The target was a bacterial Cro/Cl family transcriptional regulator.

Target sequence: MTPEQALEKAILLAGGTSALSRCLGISSQAISQWSVVPAVRVNAVVKATGGKVKANQLRPDVFGAHSAA

Starting nanobody, numbered sequentially along the chain: EVQLVESGGGLVQPGGSLRLSCAASGFTGRIIETYWVRQAPGKGLEWVATIDESNGNIYYVDSVKGRFTISRDNAKKSLYLQMNSLRAEDTAVYYCARLDRVYDSSSGRPISSFYRGQGTLVTVSS

Here is the predicted structure of the unmutated complex.
């Protein structure tokens, strides 16, 4: 699953762009412009999906596995 | 070819300071974020600081707020991390990273490309 697909899944699981925007406290227009979740927003998005989409799926470059790169 | 090259790491005592530099070259995509991540020995990656290129806003992980400063120089295509009041828990390999939007030539769709340098080691020890 690509980071772009993880964002699409997170939007669906949160109940749509408007629902996600309320969870994050930002505009739905801002979310609509994302290609991937911004690093600063990843933890809030994970919470909005009830943990069904993981931080390392949304931004594997930031929240990778426990092993060294 | 694209490159991110970190420098400025080293051994420093607790309370000390270091300034990390990152030189970027060869990039042709539209920059979305430029950021630092770190990896302590035996641990996973931890996000440290980001410049959001869409609005110029700067964000830090709470553990470094007030101690670390991210900055960039667009003319030199460089990213910096000023680290003050260093602690033993800041010991890690620090990676300069960027997220670009590029267009897939076969589909024409925008995709995200992630880039990370080789890292520079910061050791904070008495």
């Amino acid at each position: 699953m690509t980071p772009e697909q993880a964002l699409e899944k997170a939007i669906l699981l949160a109940g749509g762009t408007s629902a996600l925007s309320r969870c994050l406290g930002i505009s739905s227009q801002a979310i609509s412009q994302w290609s991937v979740v911004p690093a600063v927003r990843v933890n809030a998005v994970v919470k909005a999906t009830g943990g069904k989409v993981k931080a390392n799926q949304l931004r594997p470059d930031v929240f990778g596995a426990h092993s060294a790169a | 070819e694209v490159q991110l090259v970190e420098s400025g790491g080293g051994l420093v005592q607790p309370g000390g300071s270091l300034r990390l530099s990152c030189a970027a070259s060869g990039f042709t995509g539209r920059i979305i974020e430029t950021y630092w991540v770190r990896q302590a020995p035996g641990k996973g990656l931890e996000w440290v600081a980001t410049i959001d290129e869409s609005n110029g806003n700067i964000y830090y992980v709470d553990s470094v707020k007030g101690r670390f400063t991210i900055s960039r120089d667009n003319a030199k295509k460089s990213l910096y991390l000023q680290m003050n009041s260093l602690r033993a828990e800041d010991t890690a390999v620090y990676y300069c990273a960027r997220l670009d939007r590029v267009y897939d030539s076969s589909s024409g769709r925008p995709i995200s490309s992630f880039y990370r340098g080789q890292g520079t080691l910061v050791t904070v020890s008495s």

All structures and binding effects came from a model and its scoring of the interface, and none was measured.

## Design 1: L99I

The CDR3 substitution L99I left predicted binding essentially unchanged. Isoleucine has the size and hydrophobicity of leucine but branches closer to the backbone. The model could not place the nanobody reliably with either residue, so there were no contacts to compare. The starting design remained the running best.

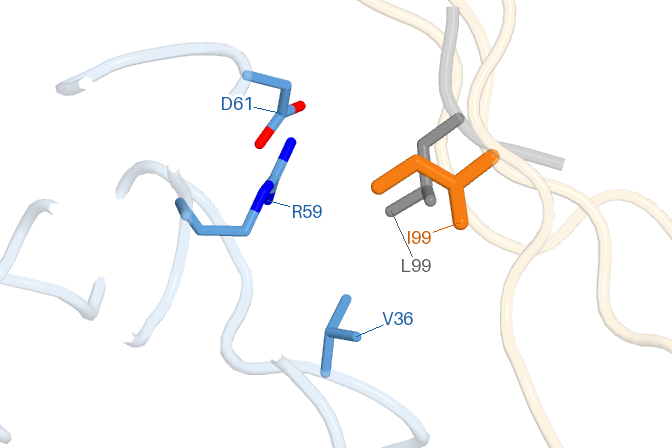
L99I near target V36, R59 and D61, with the old side chain in gray, the new one in orange and target residues in blue. Here and below, any dashes link polar atoms that lie close in one sampled model; the text counts only contacts that most of the models share.

## Design 2: Y35S, L99V

With Y35S in CDR1 and L99V in CDR3, computed binding went up. The nanobody now took a defined position, in which V99 lightly brushed target V36, R59 and D61, while binder S35 made no persistent contact. Both side chains became smaller, so removing bulk may have let the surfaces meet, though neither substitution was tested alone. This became the running best.

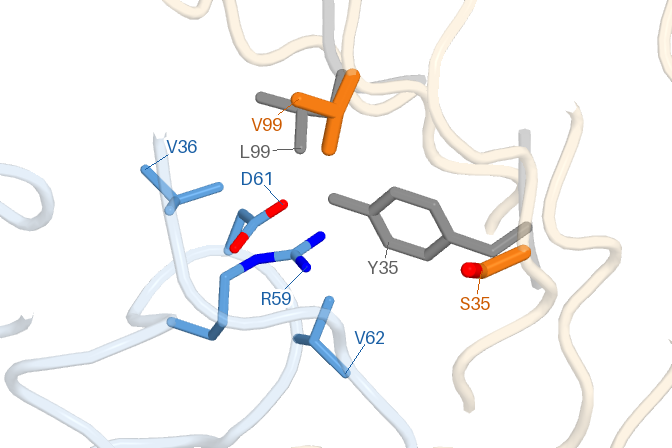
L99V and Y35S, with target V36, R59, D61 and V62.

## Design 3: E33F, Y59L, I111L

Combining E33F in CDR1, Y59L in CDR2 and I111L in CDR3 was predicted to weaken binding greatly. In the running best, binder E33 lay against target P38, hydrogen-bonded to the A39 backbone and formed a salt bridge with R59. Binder Y59 rested on target V40, and I111 had no stable contact. The variant had no reliable placement. Phenylalanine can make neither polar interaction of glutamate, a plausible cause, although the other substitutions may have contributed. None was kept.

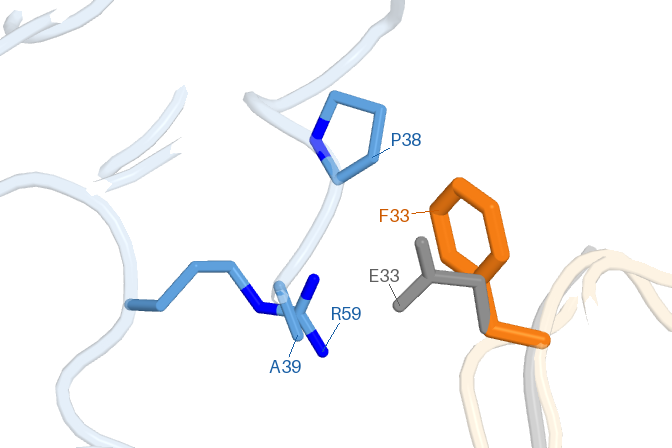
E33F laid onto the earlier design's pose, with target P38, A39 and R59.

## Design 4: S35Y, V99E, I111Y

The design carrying S35Y, V99E and I111Y was far inferior by the score and was dropped. Its position on the target was uncertain, as in both earlier sequences with tyrosine at binder position 35. Glutamate also put a charge where valine had grazed target V36, R59 and D61, and repulsion from D61 could have outweighed attraction to R59. These possibilities could not be separated from the added bulk at binder position 111.

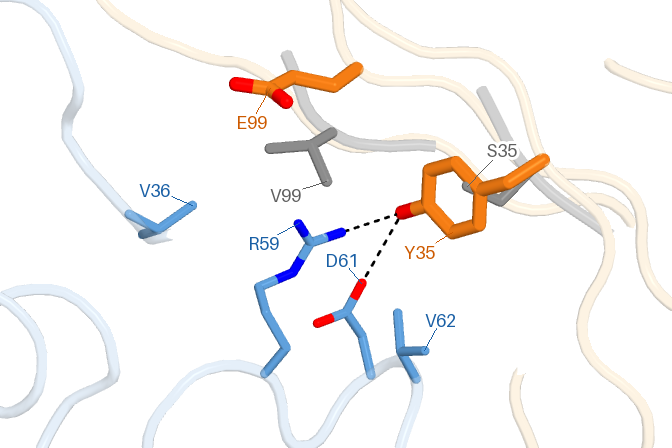
S35Y and V99E, with target V36, R59, D61 and V62.

## Design 5: E33F, Y59R

Pairing E33F with Y59R sharply reduced predicted binding, and Design 2 stayed the running best. The model again found no dependable arrangement. The pair removed the acidic partner of target R59 and replaced the ring that had covered target V40 with a charged side chain. Either could have been costly, and since both E33F designs also altered binder Y59, the cause remained ambiguous.

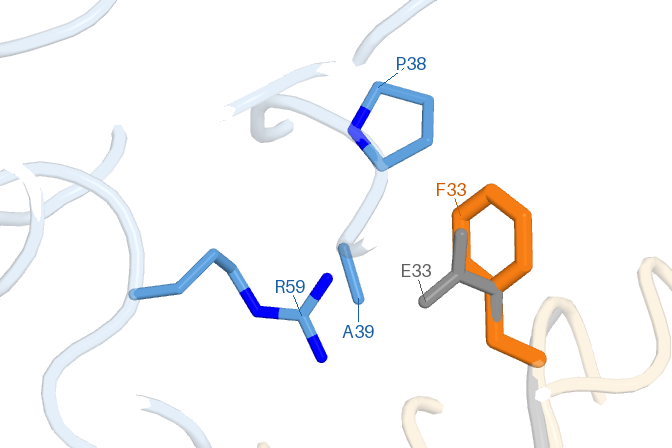
E33F superimposed on the earlier design's pose, beside target P38, A39 and R59.

## Design 6: I111R, F114P

The CDR3 substitutions I111R and F114P were favored by the calculation and gave the new running best. Binder F114 had packed against target P3, V36 and D61, whereas P114 sat against P60 and D61. Binder R111 just reached target E4.

The nanobody shifted, adding packing of its E33 on target R59 and its A97 on target D61, while its L45 moved from target G64 to F63. The compact, rigid proline may have allowed a closer fit, though arginine near an acidic residue could also have helped.

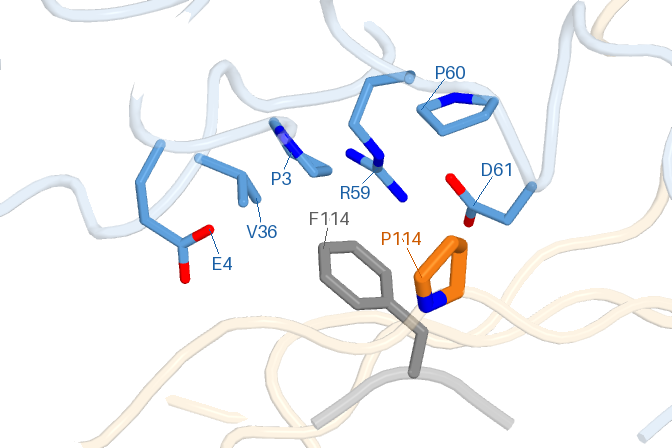
F114P, with target P3, E4, V36, R59, P60 and D61.

## Design 7: A97V

Computed binding went down with A97V, at the base of CDR3. Alanine had fitted against target D61, but valine only skimmed R59, D61 and V62. The nanobody moved, and although its L45 gained target V62, its E33 lost packing on target P38 and R59, and its S112 lost a backbone hydrogen bond to target E4. The site apparently had little room for a branched side chain, and alanine was retained.

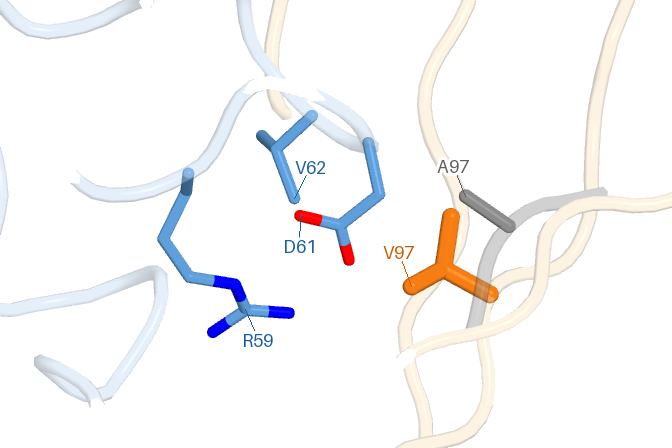
A97V, with target R59, D61 and V62.

## Design 8: S112V

On its own, S112V in CDR3 greatly improved predicted binding. Serine had hydrogen-bonded to target E4 through both its backbone and its side chain. Valine instead packed against target P3, E4 and S35. This suggested that covering the proline ring and neighboring carbon atoms was worth more than a hydroxyl's hydrogen bond, for which water competes at a protein surface. The design became the running best.

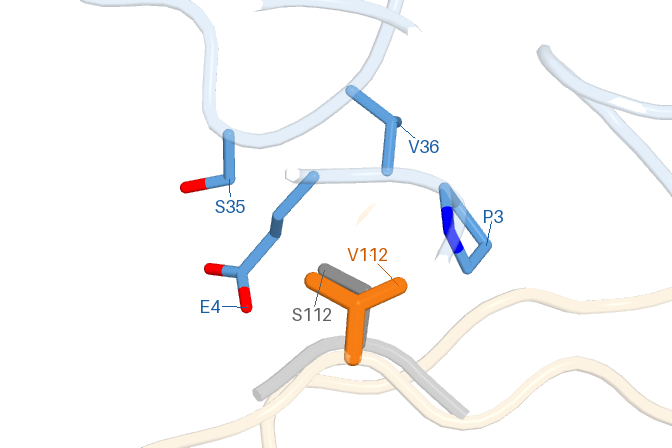
S112V, with target P3, E4, S35 and V36.

## Design 9: I31P, V112S, P114H

Together, I31P, V112S and P114H were strongly disfavored by the calculation. Binder S112 recovered its hydrogen bonds to target E4 at the expense of the valine's packing. Binder H114 met target V36 and hydrogen-bonded to D61, but gave up P60. CDR1 position 31 had no lasting contact with either side chain.

As the nanobody shifted, its E33 lost target P38, its A97 lost target D61, and its R101 lost a hydrogen bond to target S35. The new polar contacts apparently did not repay these losses, and the design was discarded.

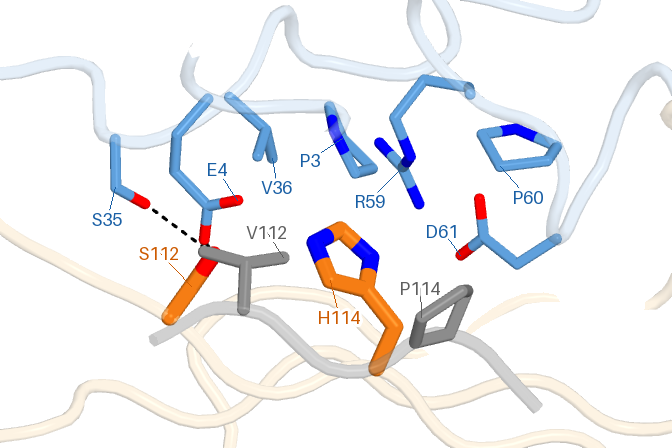
V112S and P114H, with target P3, E4, S35, V36, P60 and D61.

## Design 10: Y59M

Y59M in CDR2 was inferior by the score, so tyrosine stayed. Both side chains packed against target V40, and the contacts alone did not explain the difference. A broad, rigid ring may cover that valine better than flexible methionine does.

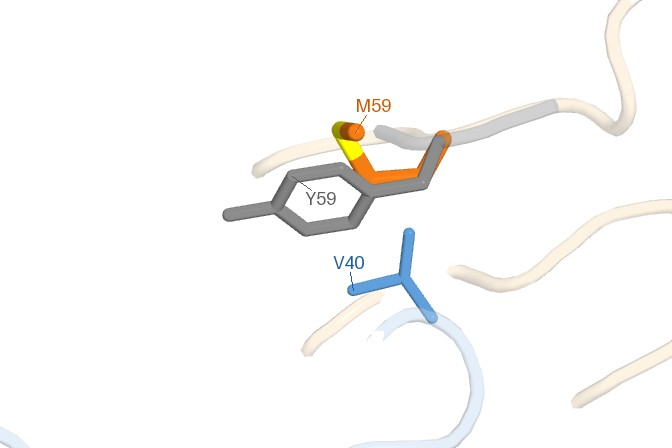
Y59M beside target V40.

## Design 11: R111K, V112S

When R111K was combined with V112S, computed binding fell steeply. Lysine, like arginine, made only glancing contact with target E4, while serine again traded packing on target P3, E4 and S35 for hydrogen bonds to E4. Binder R116 gained a hydrogen bond to target H66, and binder E33 lost target P38. Given Design 8, removal of the valine was the likelier cause. Neither substitution was carried forward.

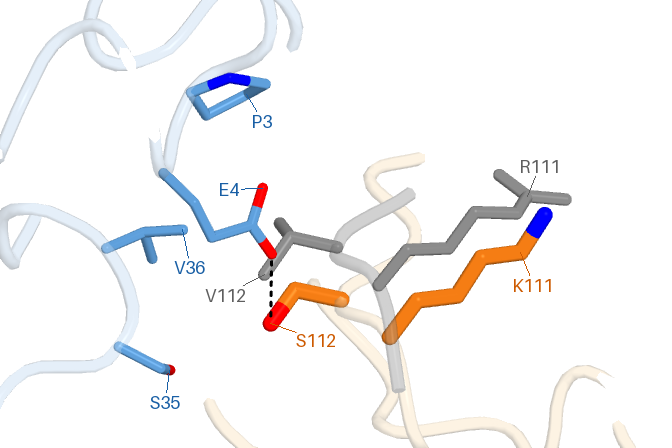
V112S and R111K, with target P3, E4, S35 and V36.

## Design 12: S54D, V112S

Predicted binding for S54D with V112S was much reduced, leaving Design 8 as the running best. CDR2 position 54 made no consistent contact as serine or aspartate. Binder S112 offered only a backbone hydrogen bond to target E4, and binder E33 once more came away from target P38. That loss accompanied all three returns to serine, hinting that V112 helped seat CDR1 as well as its own loop.

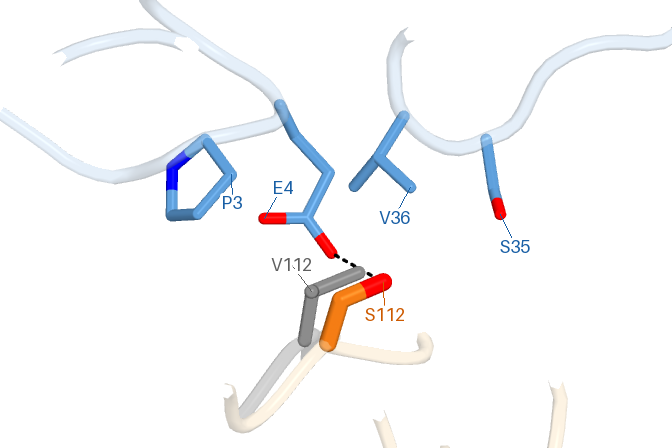
V112S, with target P3, E4, S35 and V36.

## Design 13: A97V, R111T

A97V and R111T produced a design far inferior by the score, and it was set aside. Binder A97 had rested on target D61, with R111 at the edge of target E4, but the variant could not be placed with confidence. Valine at 97 had already been disfavored alone. Losing the positive charge near E4 may have added to the cost, though R111T was not isolated.

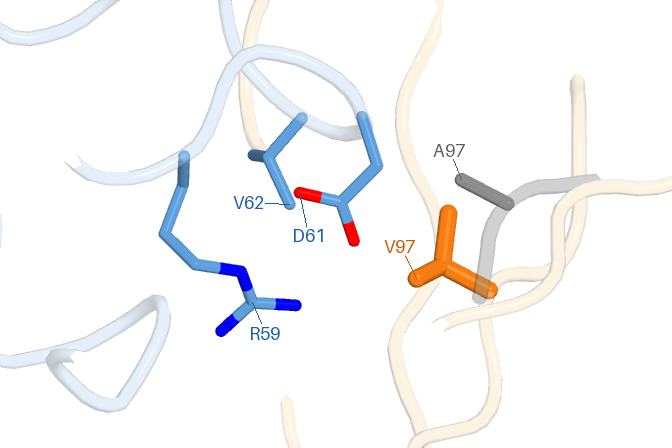
A97V near target R59, D61 and V62.

## Design 14: A97R, V112H

Introducing A97R and V112H was predicted to weaken binding severely, and neither was kept. No well-defined complex emerged. Both substitutions put larger, polar side chains where small nonpolar ones had fitted, A97 against target D61 and V112 against target P3, E4 and S35. Arginine might seem a natural partner for D61, but crowding would be consistent with the result for valine at 97.

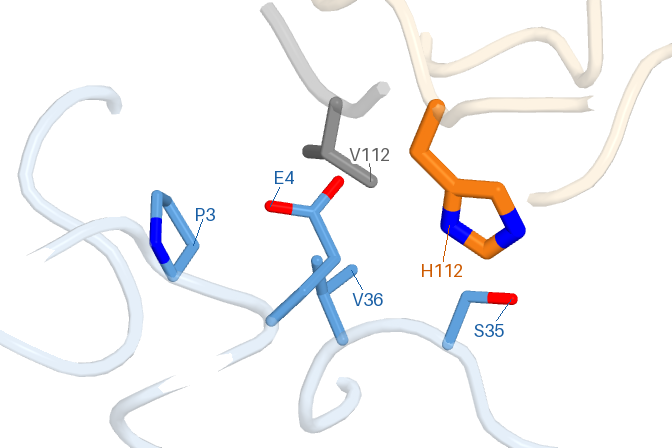
V112H, with target P3, E4, S35 and V36.

## Design 15: I32L, P114F

I32L in CDR1 and the reversion P114F were heavily disfavored by the calculation. Binder I32 had brushed target S35 and V36, whereas leucine brushed only S35. Phenylalanine packed on target P3 and D61 in place of P60 and D61. Meanwhile binder V112 lost its packing on target P3 and E4, and binder A97 lost D61. The large ring may have competed with V112 for P3, although an effect of I32L was not excluded. The running best did not change.

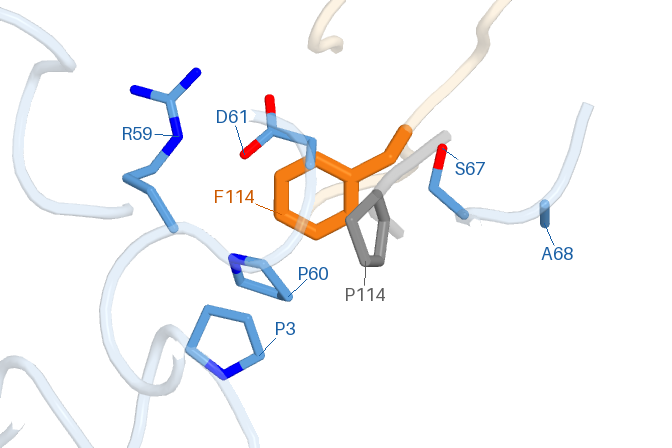
P114F, with target P3, R59, P60, D61, S67 and A68.

## Design 16: D52N, P110F, S113R

D52N in CDR2, with P110F and S113R in CDR3, was predicted to strengthen binding, and all three were kept. Binder positions 52 and 113 had no sustained contact before or after, and position 110 only grazed target E4 with either residue. Elsewhere, binder V99 now packed against target R59 and D61, while binder R101 lost its hydrogen bond to target S35. Direct contacts of the substituted residues did not explain the gain, which may have come from altered loop shape or charge.

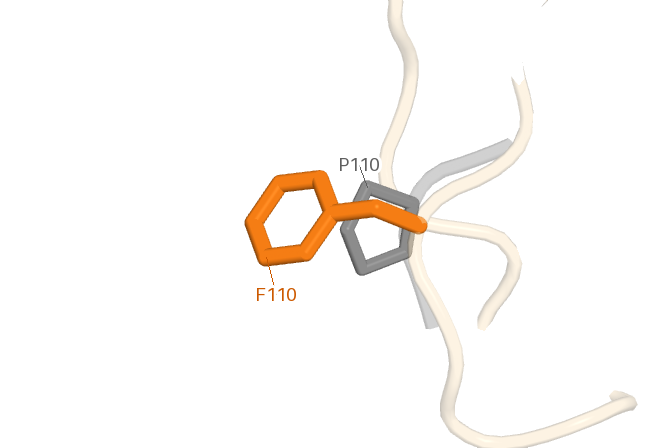
P110F, with no target residue close enough to be drawn.

## The overall best design

Design 16 was the overall best and was far superior to the start by the score. It carried Y35S, D52N, L99V, P110F, I111R, S112V, S113R and F114P, and its interface was predicted with confidence.

Final sequence: EVQLVESGGGLVQPGGSLRLSCAASGFTGRIIETSWVRQAPGKGLEWVATINESNGNIYYVDSVKGRFTISRDNAKKSLYLQMNSLRAEDTAVYYCARVDRVYDSSSGRFRVRPYRGQGTLVTVSS

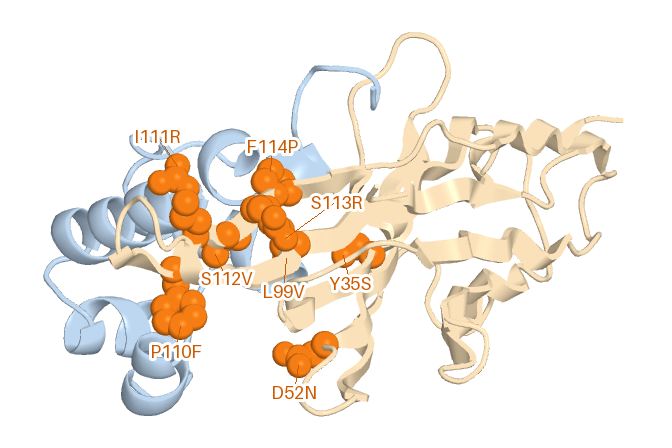
The final complex, with the target in pale blue, the binder in pale orange and side chains that differ from the start as orange spheres.

## What the predictions favored

In CDR3, the predictions favored compact nonpolar side chains, even beside charged target residues. The clearest case was binder V112, which covered target P3, E4, S35 and V36 and made a backbone hydrogen bond to E4. Binder A97, V99 and P114 gathered around target D61, with V99 also meeting R59 and P114 meeting P60.

In CDR1, the favored designs kept acidic E33 for target R59 and the A39 backbone, and in the best design hydrophobic I32 lay on target V36. In CDR2, aromatic Y59 was preferred on target V40. Framework residues contributed too, though they were never varied: binder V37, L45 and W47 together covered target A39, V40, V62 and F63, and binder R116 hydrogen-bonded to the backbone of target P60, D61 and G64.

Single substitutions argued for avoiding serine at binder position 112, added bulk at 97 and methionine at 59. Combined substitutions argued, less directly, against phenylalanine at 33, tyrosine at 35, glutamate at 99 and aromatic rings at 114.